Nanobody variants against a helical site on a Bacillota protein

The site on this target, a conserved domain protein from Bacillota, posed a problem of mixed chemistry. Its helices presented leucine, isoleucine, valine and alanine alongside serine, threonine, asparagine, glutamine and glutamate. A binder had to cover the nonpolar surface while accommodating polar groups that would otherwise be in contact with water. All structures here were predicted, and all binding outcomes were calculated from their interfaces rather than measured.

Target sequence: MPDIPFFDAAGFFAGKIHEVEQQLIAKKAEREILLANRTSLEQALATLALLAPEHQKAIQQEVASLKEVLHSTERALTSLESEIDMLTSKLAALQAAREMLHVEGSS

Starting nanobody (VHH), 122 residues: QVQLVETGGGLVQPGGSLRLSCTASGIIFQIYAMYWVRQAPGKGLEWLSGISAFGGRTSYARSVKGRFTISRDNAKNTLYLQMNSLQPDDTAVYFCVKGKQPLDFSIDFDYWGQGTQVTVSS

Co-folded model of the target and the binder:
Amino acid sequence: MPDIPFFDAAGFFAGKIHEVEQQLIAKKAEREILLANRTSLEQALATLALLAPEHQKAIQQEVASLKEVLHSTERALTSLESEIDMLTSKLAALQAAREMLHVEGSS
Amino acid sequence: QVQLVETGGGLVQPGGSLRLSCTASGIIFQIYAMYWVRQAPGKGLEWLSGISAFGGRTSYARSVKGRFTISRDNAKNTLYLQMNSLQPDDTAVYFCVKGKQPLDFSIDFDYWGQGTQVTVSS
Repeated sequence: MPDIPFFDAAGFFAGKIHEVEQQLIAKKAEREILLANRTSLEQALATLALLAPEHQKAIQQEVASLKEVLHSTERALTSLESEIDMLTSKLAALQAAREMLHVEGSS
Repeated sequence: QVQLVETGGGLVQPGGSLRLSCTASGIIFQIYAMYWVRQAPGKGLEWLSGISAFGGRTSYARSVKGRFTISRDNAKNTLYLQMNSLQPDDTAVYFCVKGKQPLDFSIDFDYWGQGTQVTVSS
């Protein structure tokens, strides 16, 4: 009777769950930084918008640069939220699969 | 994950020059005032210089005015301090420091780099 290779299902799921959990922690920390940066950009732009028209003209390139950075920050946040949603769903699926092994292993 | 990393310190002879750099990450660099502060062995913190958001204004302590020049390259997220005519009493750890609020040049800090050692000795 030939030997059949073992697949360590419990170890596989535990390893993948840990990996996804670490990825989520890192992505959520990145999100906090991007959110704080967005707030700081919005505050700076709001402050600059209150300047008299002649002063606004003198800083026109700076305002355009900050608006460009704000748009880039918003795109990064959108992409990051999609990544967090995907990882959250992956974690739930891995946990459900692990729970099915636990239920099947119970006598 | 706000980081300020200083480089460019080292050993130099009296009368020599060094340029310090500070690279920022995790912030929108150009909207903050930035500062250099030093601490000599066994002494308190000494503010040296500041540069406003976007770089339009600079300010210097009397002890370094005329010898040190602060500048920034906002495209590279980098603050600089050009130090000329260095003397033994310039020996210190030099810190890059971020202004707390956007567009505020009132010398109010929140993040500090780890510092870079400058030693001026014969």

Residues were numbered sequentially along each chain, without an antibody numbering scheme. In the starting model, the nanobody met the target through I28, Q30, I31 and Y32 in CDR1, F54 in CDR2, and P102 and L103 in CDR3. Each design was made from and compared with the working design, meaning the best one so far, which at first was the starting sequence.

Design 1. I28M and Y32T were made together in CDR1, where I28 had rested against target N37 and L41 and Y32 had formed a hydrogen bond to target S40. The pair ranked worse than the start. No reliable binding pose emerged, so new contacts could not be assigned. A more flexible chain at 28 or the loss of the ring at 32 could each have loosened the fit.

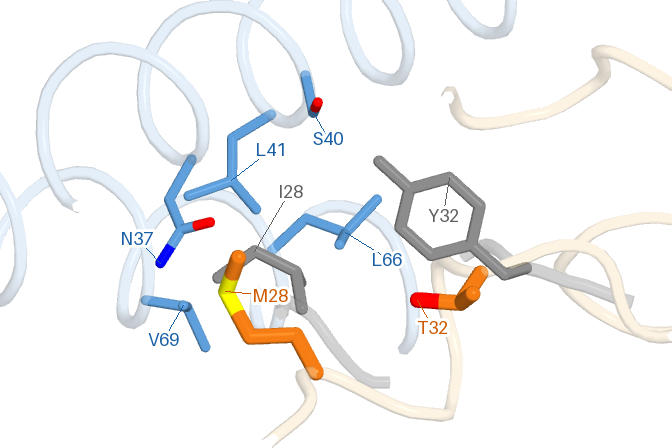
Binder edits I28M and Y32T, with old side chains in gray, new ones in orange, and target N37, S40, L41, L66 and V69 in blue. Only one of the repeated predictions is pictured each time, with dashes for its possible hydrogen bonds; only those that persist from model to model count as bonds in the text.

Design 2. F54I replaced the CDR2 ring that had lain against target E62 and L66. This edit was expected to reduce affinity, and the nanobody could no longer be placed with confidence. Isoleucine is also hydrophobic, which suggested that the reach or flat face of phenylalanine mattered here.

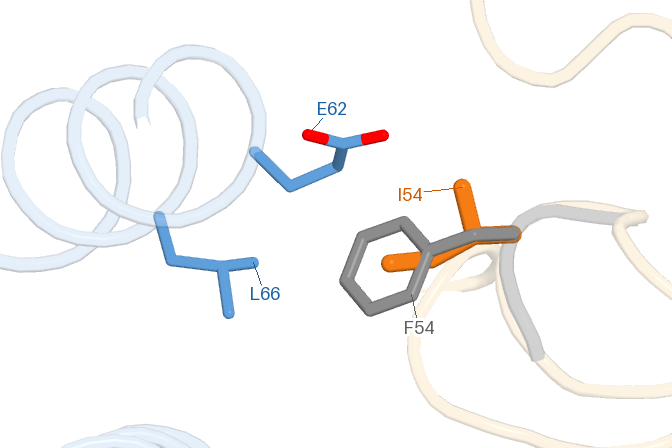
F54I overlaid on the earlier design's pose, with target E62 and L66.

Design 3. In CDR3, L103F changed a leucine that had contacted target A44, T47 and L48. The design underperformed in silico. Its binding geometry was uncertain, but a rigid ring may have been too bulky for a patch that had accommodated a branched aliphatic chain.

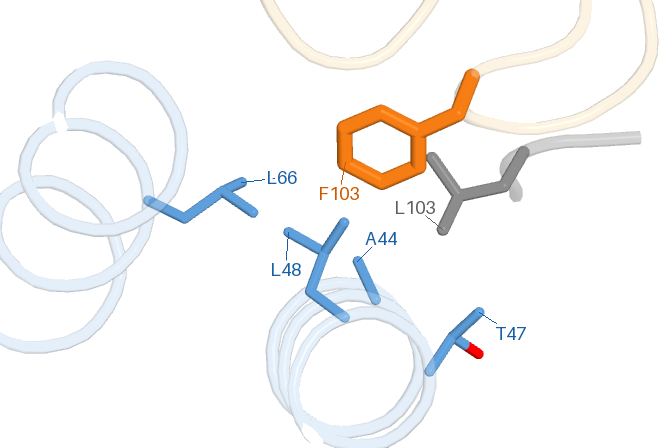
L103F beside target A44, T47, L48 and L66.

Design 4. I31M was combined with Q101N. Binder I31 had bridged target S40, A44 and L66, whereas Q101 in CDR3 had only grazed target Q43. The combination was computed to be unfavorable and gave no dependable pose. The central location of I31 made its replacement the likelier cause, although neither edit was tested alone.

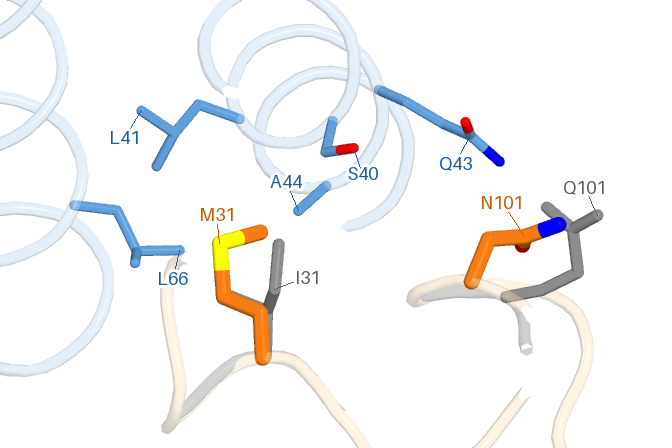
I31M and Q101N superimposed on the earlier design's pose, among target S40, L41, Q43, A44 and L66.

Design 5. P102E and L103I altered adjacent CDR3 residues. The proline had touched target S40 and Q43, and the leucine had touched A44, T47 and L48. Together the edits were expected to reduce affinity. The model did not settle on a clear interface. Glutamate would have added a charge and released the backbone constraint of proline, but its effect could not be separated from that of the new branching at 103.

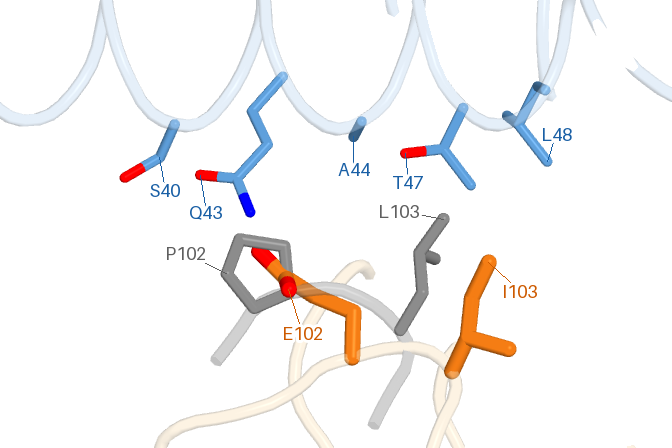
P102E and L103I placed on the earlier design's pose, with target S40, Q43, A44, T47 and L48.

Design 6. Q30F put an aromatic ring in place of the CDR1 glutamine that had leaned on target L66. It ranked worse, with no trustworthy pose to inspect. A neighboring leucine was evidently not enough to make a large hydrophobic group useful, perhaps because the ring crowded the loop or remained partly exposed to water.

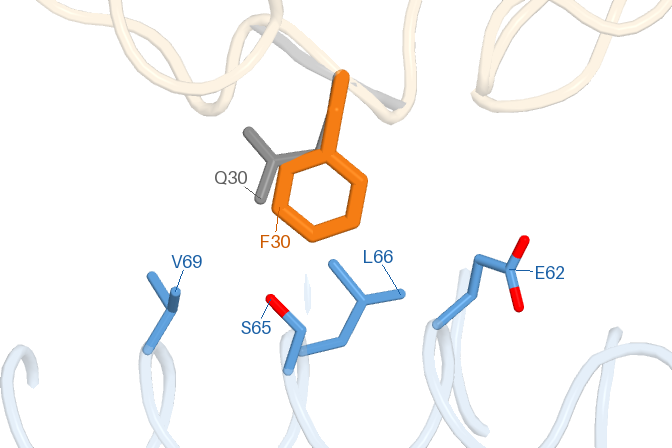
Q30F overlaid on the earlier design's pose, near target E62, S65, L66 and V69.

Design 7. I28L changed the residue lying against target N37 and L41, while K100R changed a CDR3 residue that had made no consistent target contact. The result underperformed the working design in silico, and its contacts could not be resolved. Suspicion fell more naturally on position 28, although arginine could have acted indirectly through the shape of CDR3.

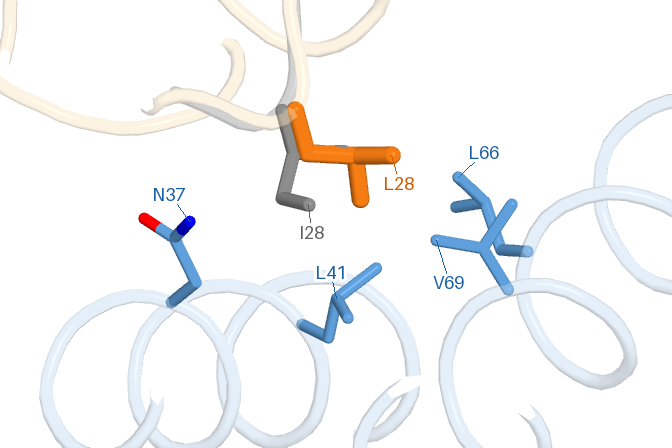
I28L set on the earlier design's pose, with target N37, L41, L66 and V69.

Design 8. P102Q alone replaced the proline next to target S40 and Q43. The edit was computed to be unfavorable and left the pose uncertain. Because glutamine is neutral, a loss at this position did not require the charge introduced in design 5. Proline probably helped through its compact shape or by holding CDR3 in a suitable conformation.

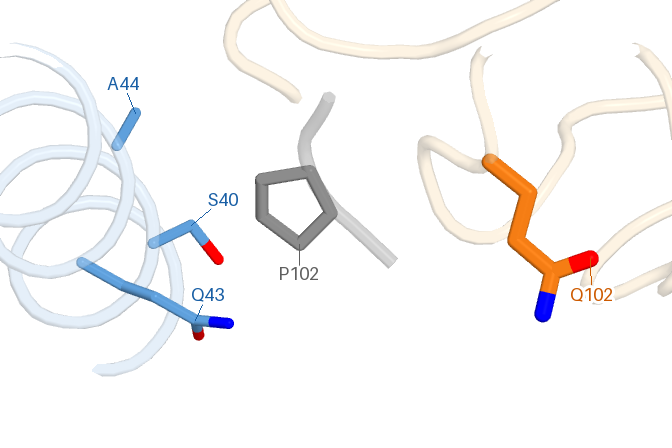
P102Q superimposed on the earlier design's pose, beside target S40, Q43 and A44.

Design 9. I27F was paired with I28L in CDR1. Binder I27 had only brushed target N37, while I28 had sat against both N37 and L41. This design ranked worse and yielded no convincing complex. It shared I28L with design 7, which pointed toward that edit without clearing the added ring at 27.

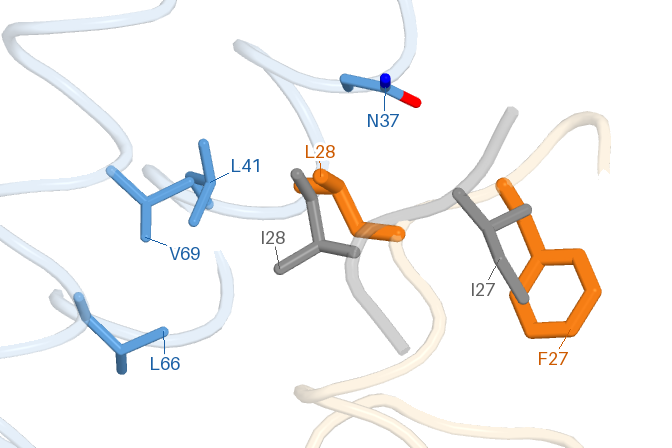
I27F and I28L with target N37, L41, L66 and V69.

Design 10. Y32T was made by itself, removing the tyrosine that had hydrogen-bonded to target S40. Affinity was expected to fall. No new contacts could be read with confidence. Threonine retained a hydroxyl, but on a much shorter side chain that probably could neither reach as far nor fill the space left by the ring.

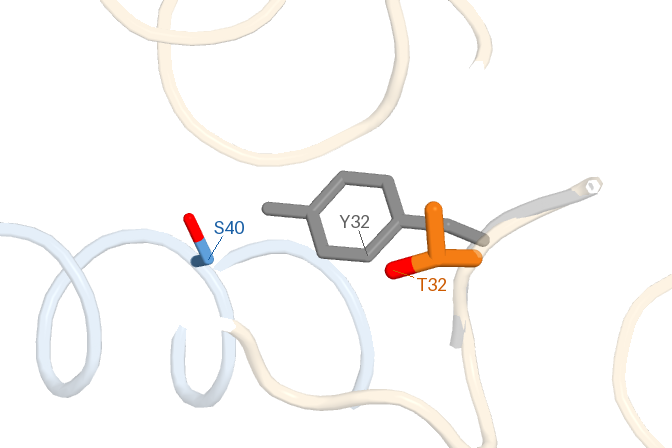
Y32T placed on the earlier design's pose, with target S40.

Design 11. I31M and P102G changed residues that had both touched target S40, with I31 also meeting A44 and L66 and P102 also meeting Q43. The pair underperformed in silico, so the starting sequence remained the working design. The binding mode was unresolved. Both edits added flexibility, one in the side chain and one in the backbone, and either might have made a close fit more costly.

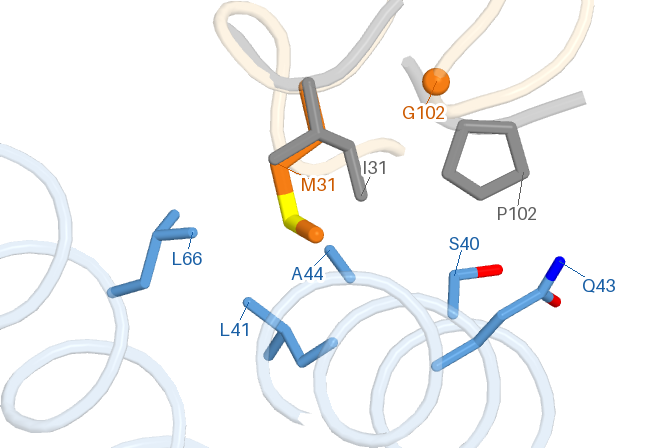
I31M and P102G overlaid on the earlier design's pose, among target S40, L41, Q43, A44 and L66.

Design 12. Y32F removed just the hydroxyl from the CDR1 tyrosine that had hydrogen-bonded to target S40. It ranked far better and became the working design. F32 packed against S40 with no hydrogen bond. Read alongside Y32T, this suggested that the ring was the useful part of tyrosine. Burying a hydroxyl means stripping away its water, and the bond to S40 may not have repaid that cost, or may have held the ring in a poorer position.

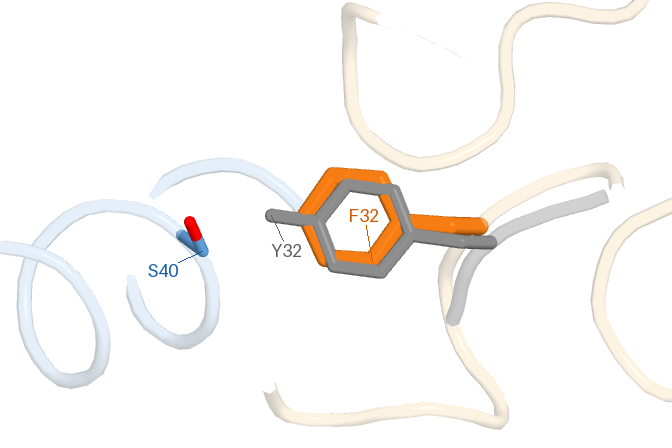
Y32F next to target S40.

Design 13. With F32 carried forward, I27L and Q30L were introduced. Binder I27 had made marginal contact with target N37, and Q30 had rested on target L66. The edits were computed to be strongly unfavorable, and no reliable pose remained. As with Q30F, a hydrophobic replacement for glutamine may have suited the loop poorly, although I27L could also have contributed.

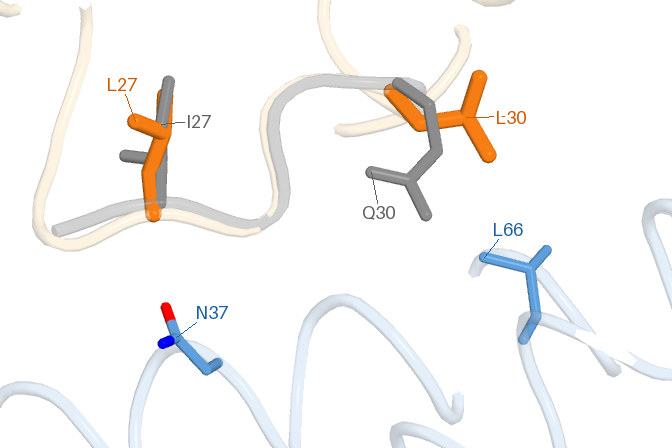
I27L and Q30L with target N37 and L66.

Design 14. Q30G removed the side chain that had contacted target L66. This was expected to reduce affinity greatly. The model offered no firm placement, but glycine would have given up side-chain packing and made CDR1 more mobile. Across the variants at 30, glutamine seemed to offer a useful balance of moderate bulk and a polar tip.

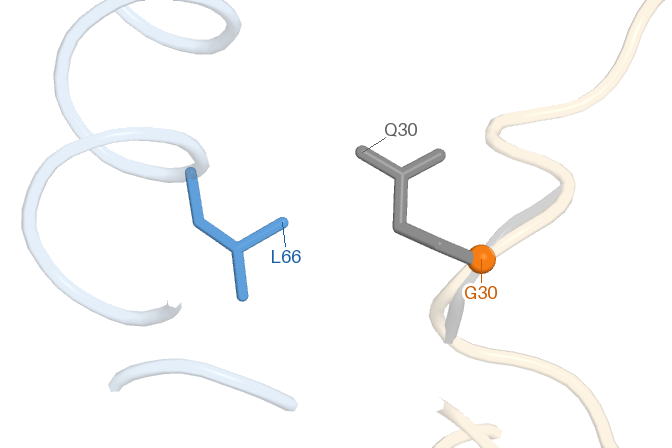
Q30G set on the earlier design's pose, beside target L66.

Design 15. G26D was combined with L103I. The CDR1 glycine had scarcely reached target I33 and N37, while the CDR3 leucine had covered target A44, T47 and L48. This design outperformed the working design in silico, and both edits were carried forward. D26 now lay against I33, I103 kept the same partners as leucine, and binder F54 gained a contact with target L48. Added surface at 26 or a subtle repacking around 103 could have explained the gain, but neither edit was isolated. L103I had also appeared in design 5, where the loss may have reflected P102E or the different background.

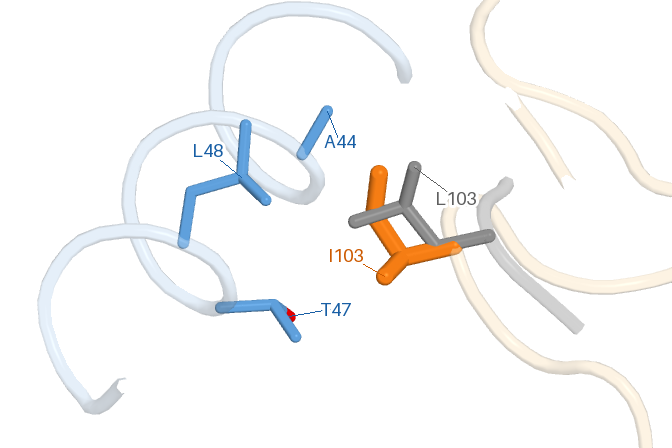
L103I against target A44, T47 and L48.

Design 16. I28L and I103V replaced the isoleucines that had contacted target N37 and L41, and target A44, T47 and L48, respectively. The design ranked far worse and could not be positioned reliably. Valine, one carbon smaller, might have left a gap at 103, but the accompanying I28L prevented a verdict on it.

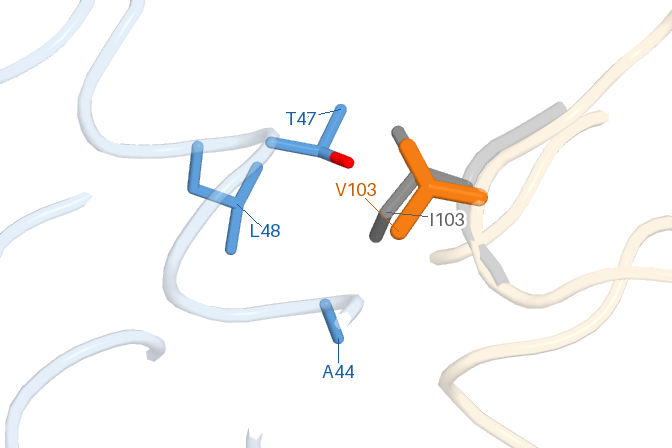
I103V with target A44, T47 and L48.

Design 17. I28L was made alone, at the contact with target N37 and L41. It underperformed in silico by a wide margin, again without a credible pose. Leucine and isoleucine have the same composition, so the position of the branch probably mattered, either for packing or for the conformation of CDR1. This edit could by itself have accounted for the losses in designs 7, 9 and 16, leaving the effects of K100R, I27F and I103V undetermined.

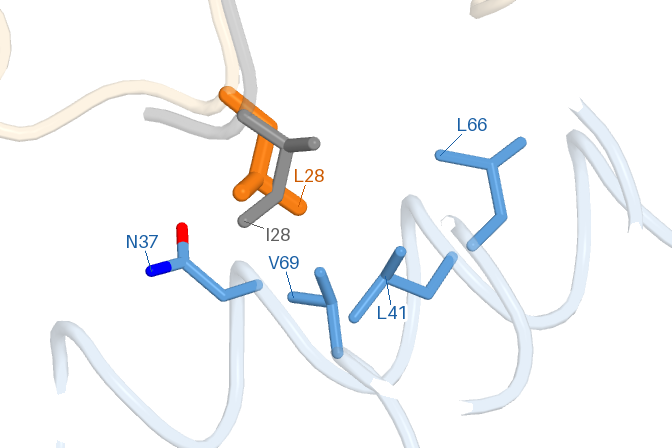
I28L near target N37, L41, L66 and V69.

Design 18. D26S and F54Y were made together. Binder D26 had touched target I33, and F54 had spanned target L48, E62 and L66. The pair was computed to be unfavorable and was not kept. S26 still met I33, and binder P102 picked up a contact with target Q43, but Y54 retained only E62. The lost leucine contacts suggested that the added hydroxyl drew the ring away from the nonpolar surface, although a cost from D26S could not be excluded.

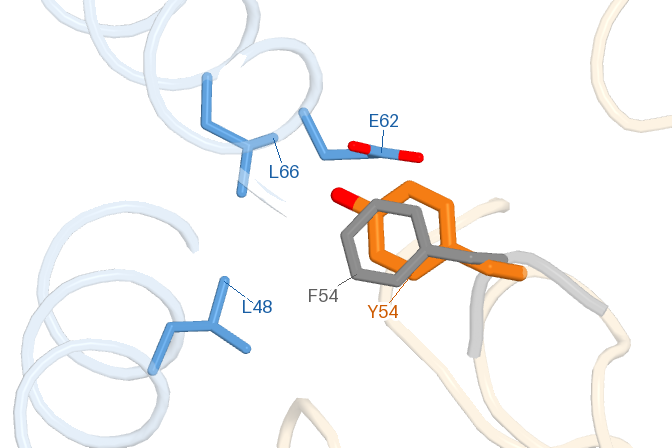
F54Y beside target L48, E62 and L66.

The best design overall was design 15, which carried G26D, Y32F and L103I. It ranked far better than the start, and its interface was predicted with moderate confidence.

Final sequence: QVQLVETGGGLVQPGGSLRLSCTASDIIFQIFAMYWVRQAPGKGLEWLSGISAFGGRTSYARSVKGRFTISRDNAKNTLYLQMNSLQPDDTAVYFCVKGKQPIDFSIDFDYWGQGTQVTVSS

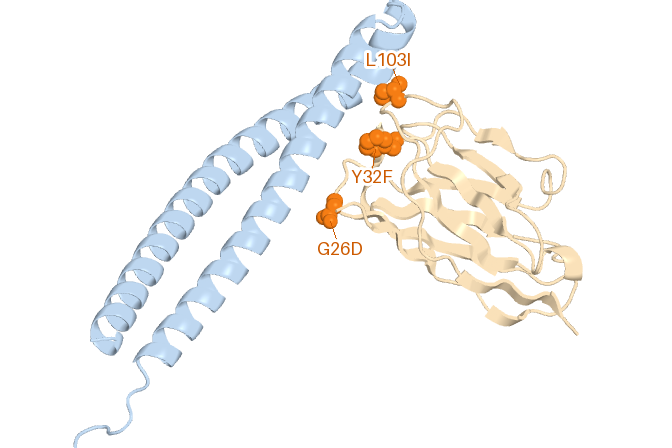
The whole final complex, with the target in pale blue, the binder in pale orange, and the side chains that differ from the start as orange spheres.

For this target, the predictions favored closely fitted nonpolar side chains, even opposite polar residues. In CDR1, that meant isoleucine at 28 against target N37 and L41, isoleucine at 31 across target S40, A44 and L66, and phenylalanine at 32 on target S40. In CDR2, they favored phenylalanine at 54 over target L48, E62 and L66. In CDR3, they favored proline at 102, which in the final model lay against target S40 and A44, and a branched aliphatic residue at 103 on target A44, T47 and L48. Aspartate at 26, beside target I33, and isoleucine at 103 were supported only as a pair, and the case for binder I31 also rested on combined edits. Glutamine at 30 was preferred to the replacements tried, although it was not among the main contacts of the final model.

The predictions argued against a hydroxyl on the ring at binder position 32 and probably at 54, against removing either ring, and against adding a ring at 30 or 103. They also disfavored edits likely to loosen the loops, such as glycine at 30 or the loss of proline at 102. Hydrophobicity alone was a poor guide to these rankings: at position 28, even exchanging isoleucine for leucine was expected to reduce affinity sharply.